Client: The target is the FKBP-type PPIase domain of trigger factor from Aromatoleum aromaticum: GDRVVIDFAGRKDGELFEGGKAQDFPFVIGAGSMLKDFESAVGGLKVGETKTFEMTFPEDYHAADLAGQKVEFEITVKGVEAPILP

The starting minibinder is: SDEVIKRTAEELAEITGDKDIIEIVYNTVKDKKAALLFLLYMMPASKEQQKEFKRLRKILKAQ

Backbone model:
Amino acid sequence: GDRVVIDFAGRKDGELFEGGKAQDFPFVIGAGSMLKDFESAVGGLKVGETKTFEMTFPEDYHAADLAGQKVEFEITVKGVEAPILP
Amino acid sequence: SDEVIKRTAEELAEITGDKDIIEIVYNTVKDKKAALLFLLYMMPASKEQQKEFKRLRKILKAQ
């Protein structure tokens, strides 16, 4: 999958949570490195596009602060880097 | 401190087998702590990995 550079901000109950906001974060679409709802939301965006989406963490999620919680992410795709080809 | 963040990134890379984490944290993002916390919250974790993820999050939050 393509490697993209994104900005994102995640909010729980309207408040940014620590670790929920970053700029210039590189992300490889389809690598399976993140929760699938997050990966799917990024995978549908074009450069310069901003999307807001909600996801609800599983009730048994390993981060207790997020388990069962609804989070709203705002994601901007800032660039696409060409995939490394053989 | 930067040393704690660096060691935490190295441990996460070892736990997950994902060496790209070190490059992400140290070569591309502006806020290393935020990026590392994001990874620790948003990466899926096996039951064995969950204990280590919780420990590393506590260490970072104390910074």

Consultant: Every structure and effect on binding here is a computed prediction, not a measurement.

Client: What does E23L+Y41W in the binder do to affinity?

Consultant: Predicted affinity hardly moves, so the starting sequence remains the working design. Position 23 has little target contact either way. Tryptophan keeps tyrosine's packing on target A63 and L66, exchanging a hydrogen bond to target D65 for one to the E18 backbone.

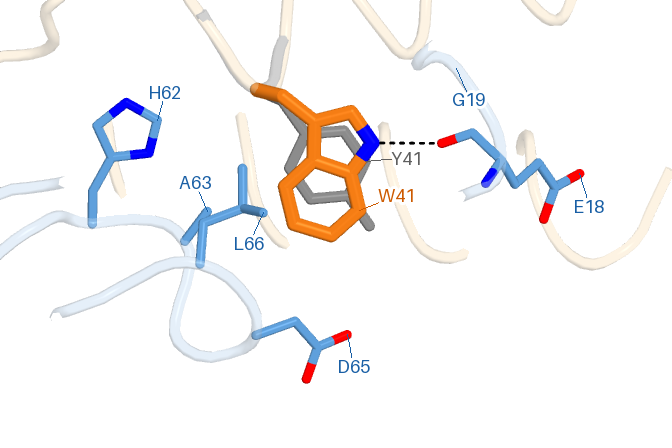
Y41W beside target E18, A63, D65 and L66, with the old side chain gray, the new one orange and the target's residues blue. Here and below, any dashes link polar atoms that lie close in one sampled model; the text goes by what most predictions agree on, which may be fewer bonds.

Client: What does L37F do to the strength of the complex?

Consultant: Nothing notable is predicted, and leucine stays. In the binder's third helix, it rests on target E18 and G19; phenylalanine touches only E18, with mixed gains and losses elsewhere.

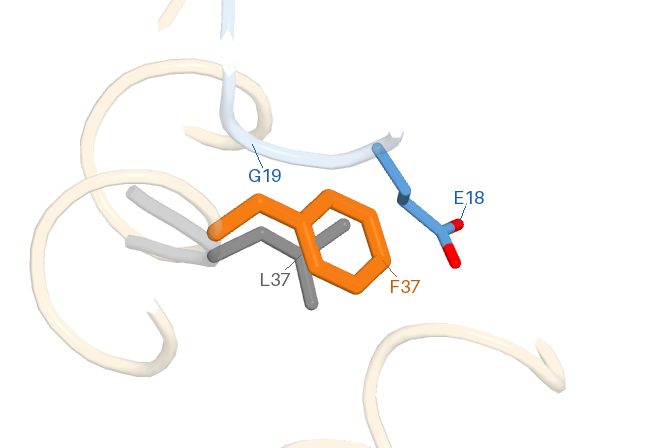
L37F with target E18 and G19.

Client: Might A35E+K61L be expected to bind more poorly?

Consultant: No, predicted binding is similar, and neither change is kept. Position 35 shifts from target F25 to A22 and hydrogen-bonds to the Q23 backbone. Position 61 trades a salt bridge with target D65 for packing on E18. These exchanges may cancel out.

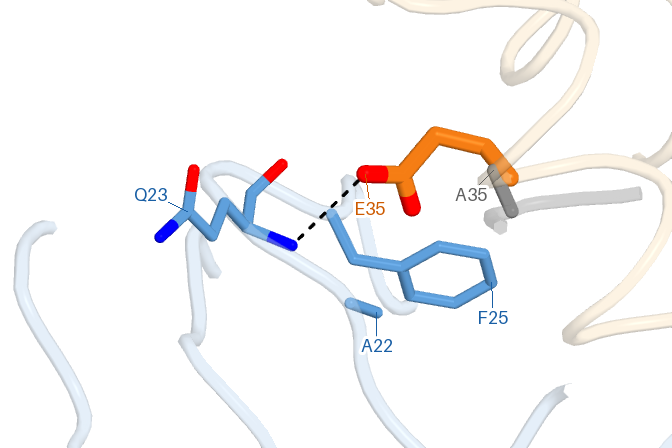
A35E with target A22, Q23 and F25.

Client: Is T28N predicted to bind more strongly?

Consultant: Yes, far more strongly, and it becomes the working design. Both residues, in the second helix, lie against target P26, so local contacts don't explain the gain. The binder may settle better overall: its Y41, M42 and P44 newly reach target F17, L35 and S33, respectively, although its M43 and A45 lose target H62.

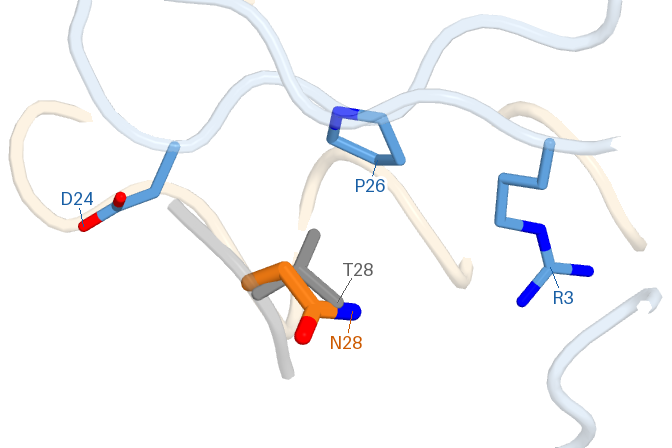
T28N with target R3, D24 and P26.

Client: What does F53N do to affinity?

Consultant: It reduces predicted affinity, so phenylalanine stays. Its ring, in the fourth helix, leans on target H62, which the small, polar asparagine scarcely reaches. Covering that histidine probably takes a broad side chain.

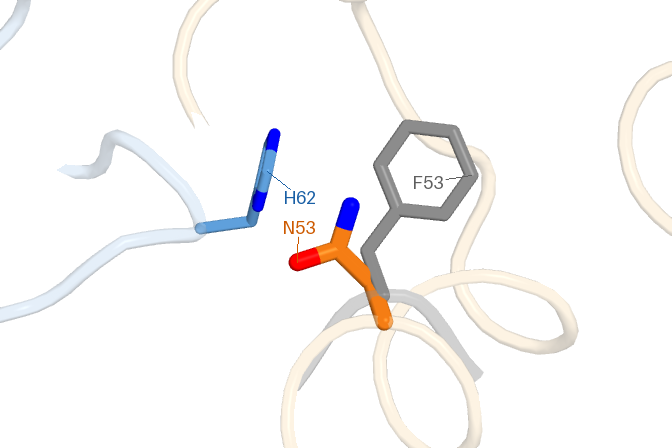
F53N with target H62.

Client: How does V25M affect the strength of the complex?

Consultant: The modelled complex is much weaker, and the change is dropped. Both side chains contact target F25 and P26, but binder Y41 loses target F17 and its hydrogen bond to D65. The longer methionine may shift how the binder sits.

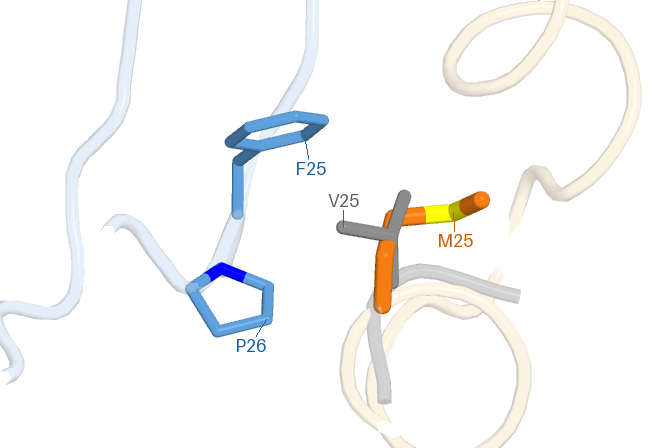
V25M with target F25 and P26.

Client: Might A35I+F53I bind more poorly?

Consultant: Yes, far poorer binding is expected, so both are discarded. Isoleucine 35 packs against target F25, which alanine only grazes, while binder V25 loses target F25 and P26. Isoleucine 53, like asparagine, largely gives up target H62. The blame can't be assigned to either change alone.

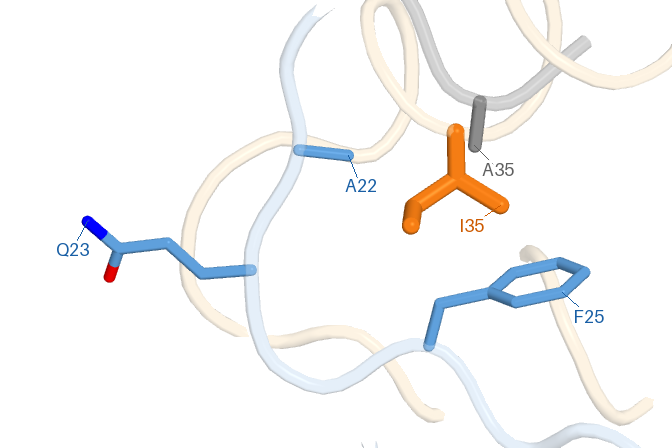
A35I with target A22, Q23 and F25.

Client: Is I24E predicted to bind more strongly?

Consultant: Yes, and it joins T28N in the working design. Isoleucine, in the second helix, simply rests on target R3 and P26. Glutamate keeps the proline contact and forms a salt bridge with the positively charged arginine, a likely source of the gain. Binder N28 also hydrogen-bonds to the target's D24 backbone.

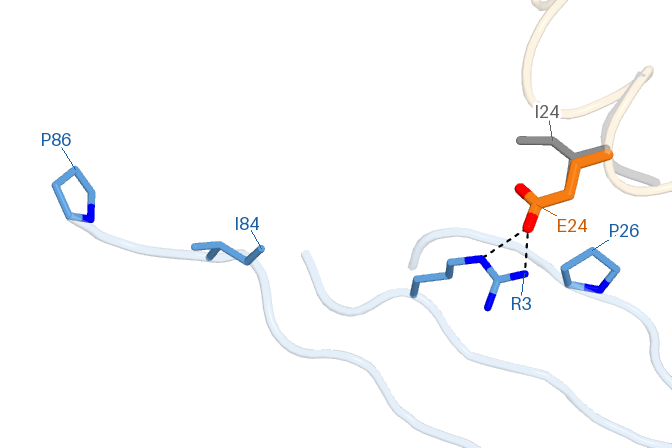
I24E with target R3 and P26.

Client: What does F38I+K61A do to affinity?

Consultant: Predicted affinity falls sharply, and neither is kept. Binder F38 nestles among hydrophobic target residues F8, F25, M34, F38 and F73; isoleucine loses the last three. Alanine 61 forfeits the salt bridge to target D65. The earlier design with K61L tolerates that loss, so I suspect the missing ring, though this pair doesn't isolate it.

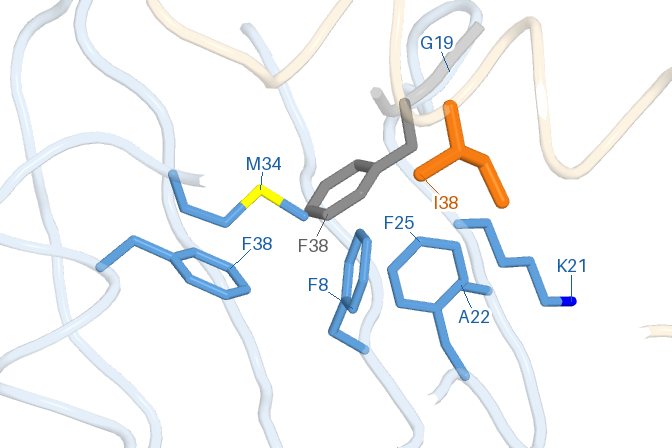
F38I with target F8, F25, M34 and F38.

Client: What does R57K do to the strength of the complex?

Consultant: It is predicted to weaken it, so arginine stays. From the fourth helix, arginine hydrogen-bonds to both the side chain and backbone of target H62 and packs on A63. Lysine makes neither bond, suggesting that arginine's branched tip matters beyond its charge.

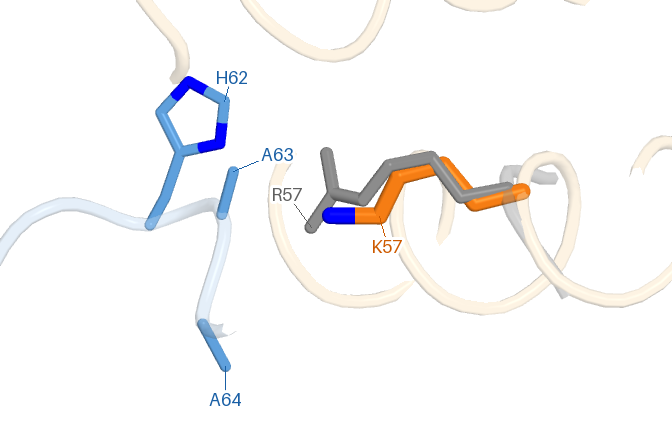
R57K with target H62, A63 and A64.

Client: Might L37F bind more poorly in the current working design?

Consultant: Yes, this time poorer binding is expected, and leucine remains. Both residues touch target E18 and G19, while binder A35 loses target F25. That explains little, but a change's effect can evidently depend on the surrounding sequence.

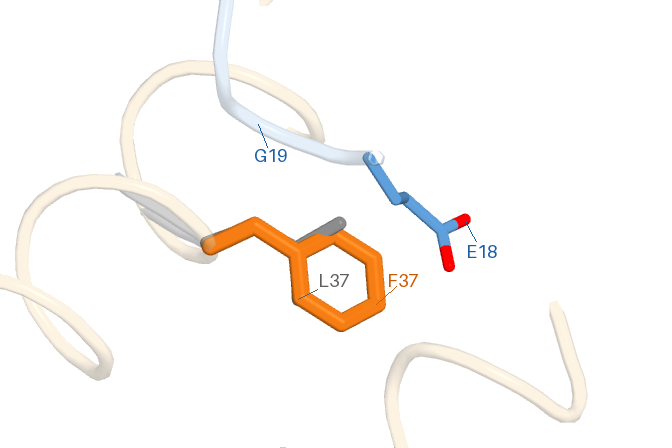
L37F with target E18 and G19.

Client: Is K54M predicted to bind more strongly?

Consultant: No, it appears comparable, and is not adopted. Lysine lies against target H62 whereas methionine only brushes it, so this contact seems dispensable.

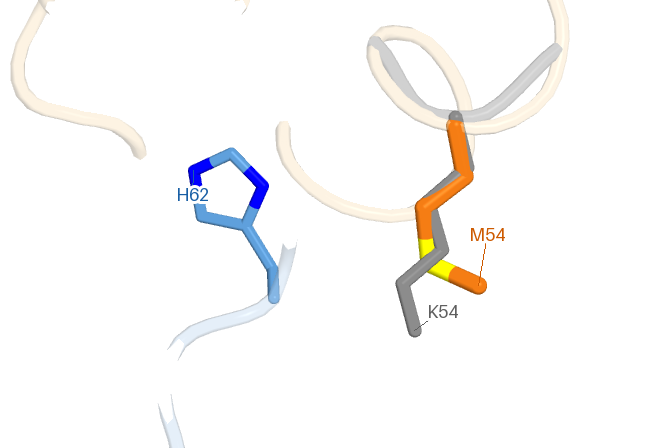
K54M with target H62.

Client: What does P44L do to affinity?

Consultant: Predicted affinity is about level, so proline stays. In this binder loop, leucine keeps proline's contacts with target S33 and M34, adds L35, and forms a backbone hydrogen bond to S33. Possibly offsetting that, binder N28 loses target D24 and P26, and binder E24 nears the like-charged target E81.

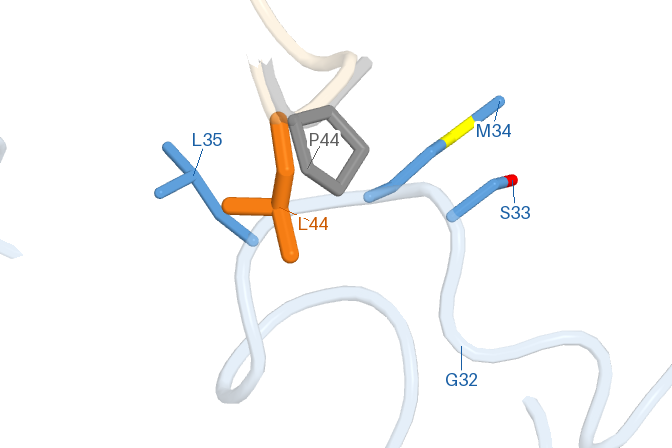
P44L with target S33, M34 and L35.

Client: How does Y41N affect the strength of the complex?

Consultant: It weakens the modelled complex and is dropped. Asparagine keeps the backbone bond to target Y61 and the L66 contact, and bonds to the E18 backbone, but loses F17, A63 and D65. Since the tryptophan design holds up, a large ring seems to be what counts.

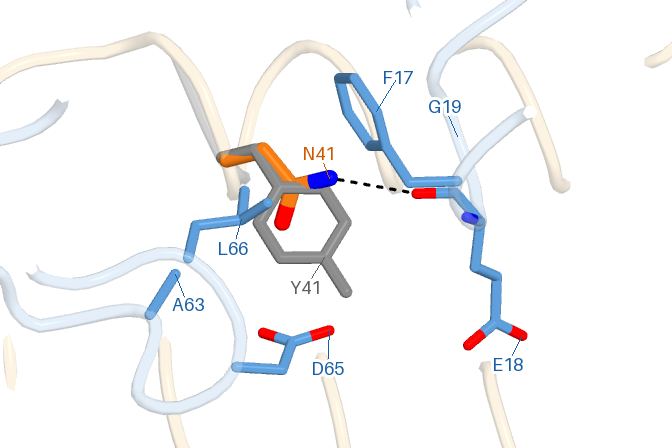
Y41N with target F17, E18, A63, D65 and L66.

Client: Might M42Q be expected to bind more poorly?

Consultant: Yes, much more poorly by prediction, so methionine stays. At the end of the third helix, it reaches into a pocket of target L35, F38, M55, F57 and F73. Glutamine hydrogen-bonds to the L35 backbone but loses M55, F57 and F73. Its polar amide probably suits this oily pocket badly.

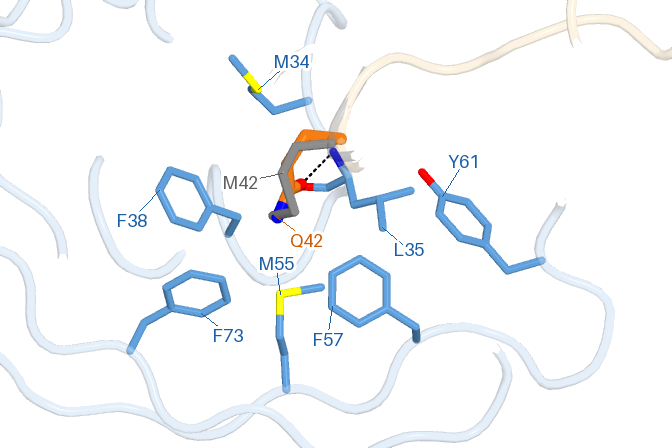
M42Q with target L35, F38, M55, F57 and F73.

Client: Is A9K+D18K predicted to bind more strongly?

Consultant: Yes, and both enter the working design. Neither position, in the first helix and the following loop, holds a lasting target contact before or after. Binder I21 gains target S33 and binder A35 loses target F25, which hardly explains it. Added positive charge might suit this acidic target, but neither change can be credited alone.

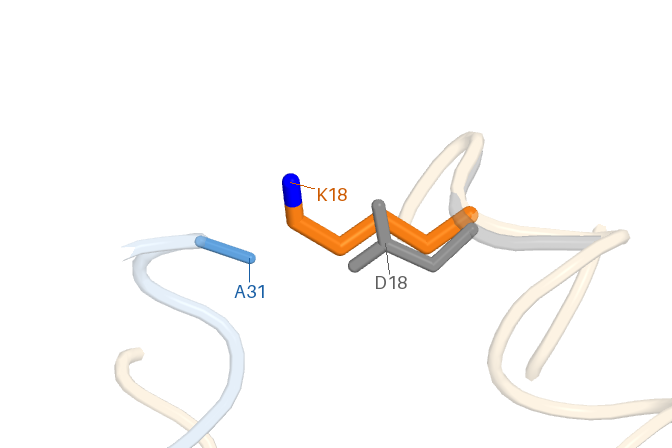
D18K with target A31.

Client: What does V25T do to affinity?

Consultant: Predicted affinity is essentially unchanged, and valine stays. Threonine has a similar branched shape and keeps the contacts with target F25 and P26. Set beside methionine, this suggests that compactness matters more here than hydrophobicity.

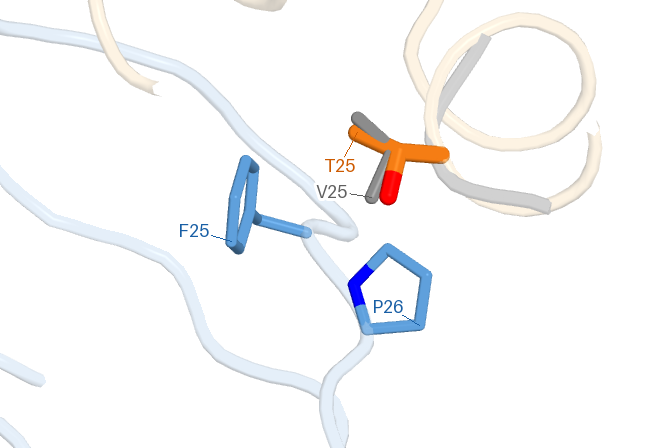
V25T with target F25 and P26.

Client: Which design is best overall?

Consultant: The one carrying A9K+D18K+I24E+T28N, with a confidently modelled interface and far better predicted binding than the start: SDEVIKRTKEELAEITGKKDIIEEVYNNVKDKKAALLFLLYMMPASKEQQKEFKRLRKILKAQ

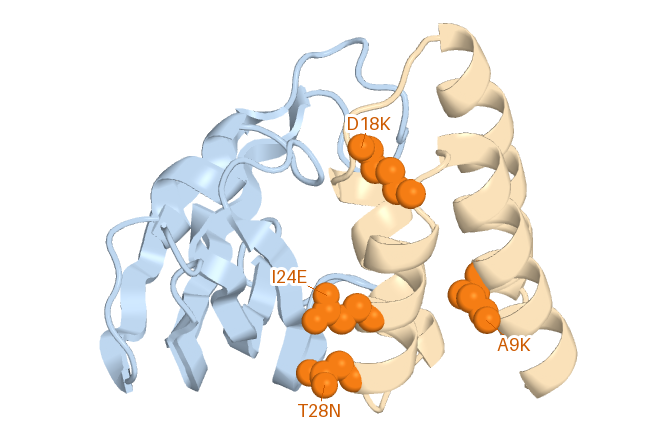
The final complex, with the target pale blue, the binder pale orange and side chains that differ from the start as orange spheres.

Client: What does this target want from a binder?

Consultant: The predictions favor a hydrophobic center on the binder's third helix: methionine at 42 for the pocket around target M55, F57 and F73, probably phenylalanine at 38, and a large aromatic at 41 against target A63 and L66. Target H62 is best served by phenylalanine at 53 and arginine at 57. On the second helix, they favor glutamate at 24 facing target R3, a compact residue at 25 and asparagine at 28, the largest gain. Away from the interface, lysines at 9 and 18 are favored as a pair.

They argue against a polar amide at 42, smaller residues at 41 or 53, lysine at 57, a long side chain at 25 and phenylalanine at 37. Extra contacts alone, as leucine makes at 44, need not improve predicted binding.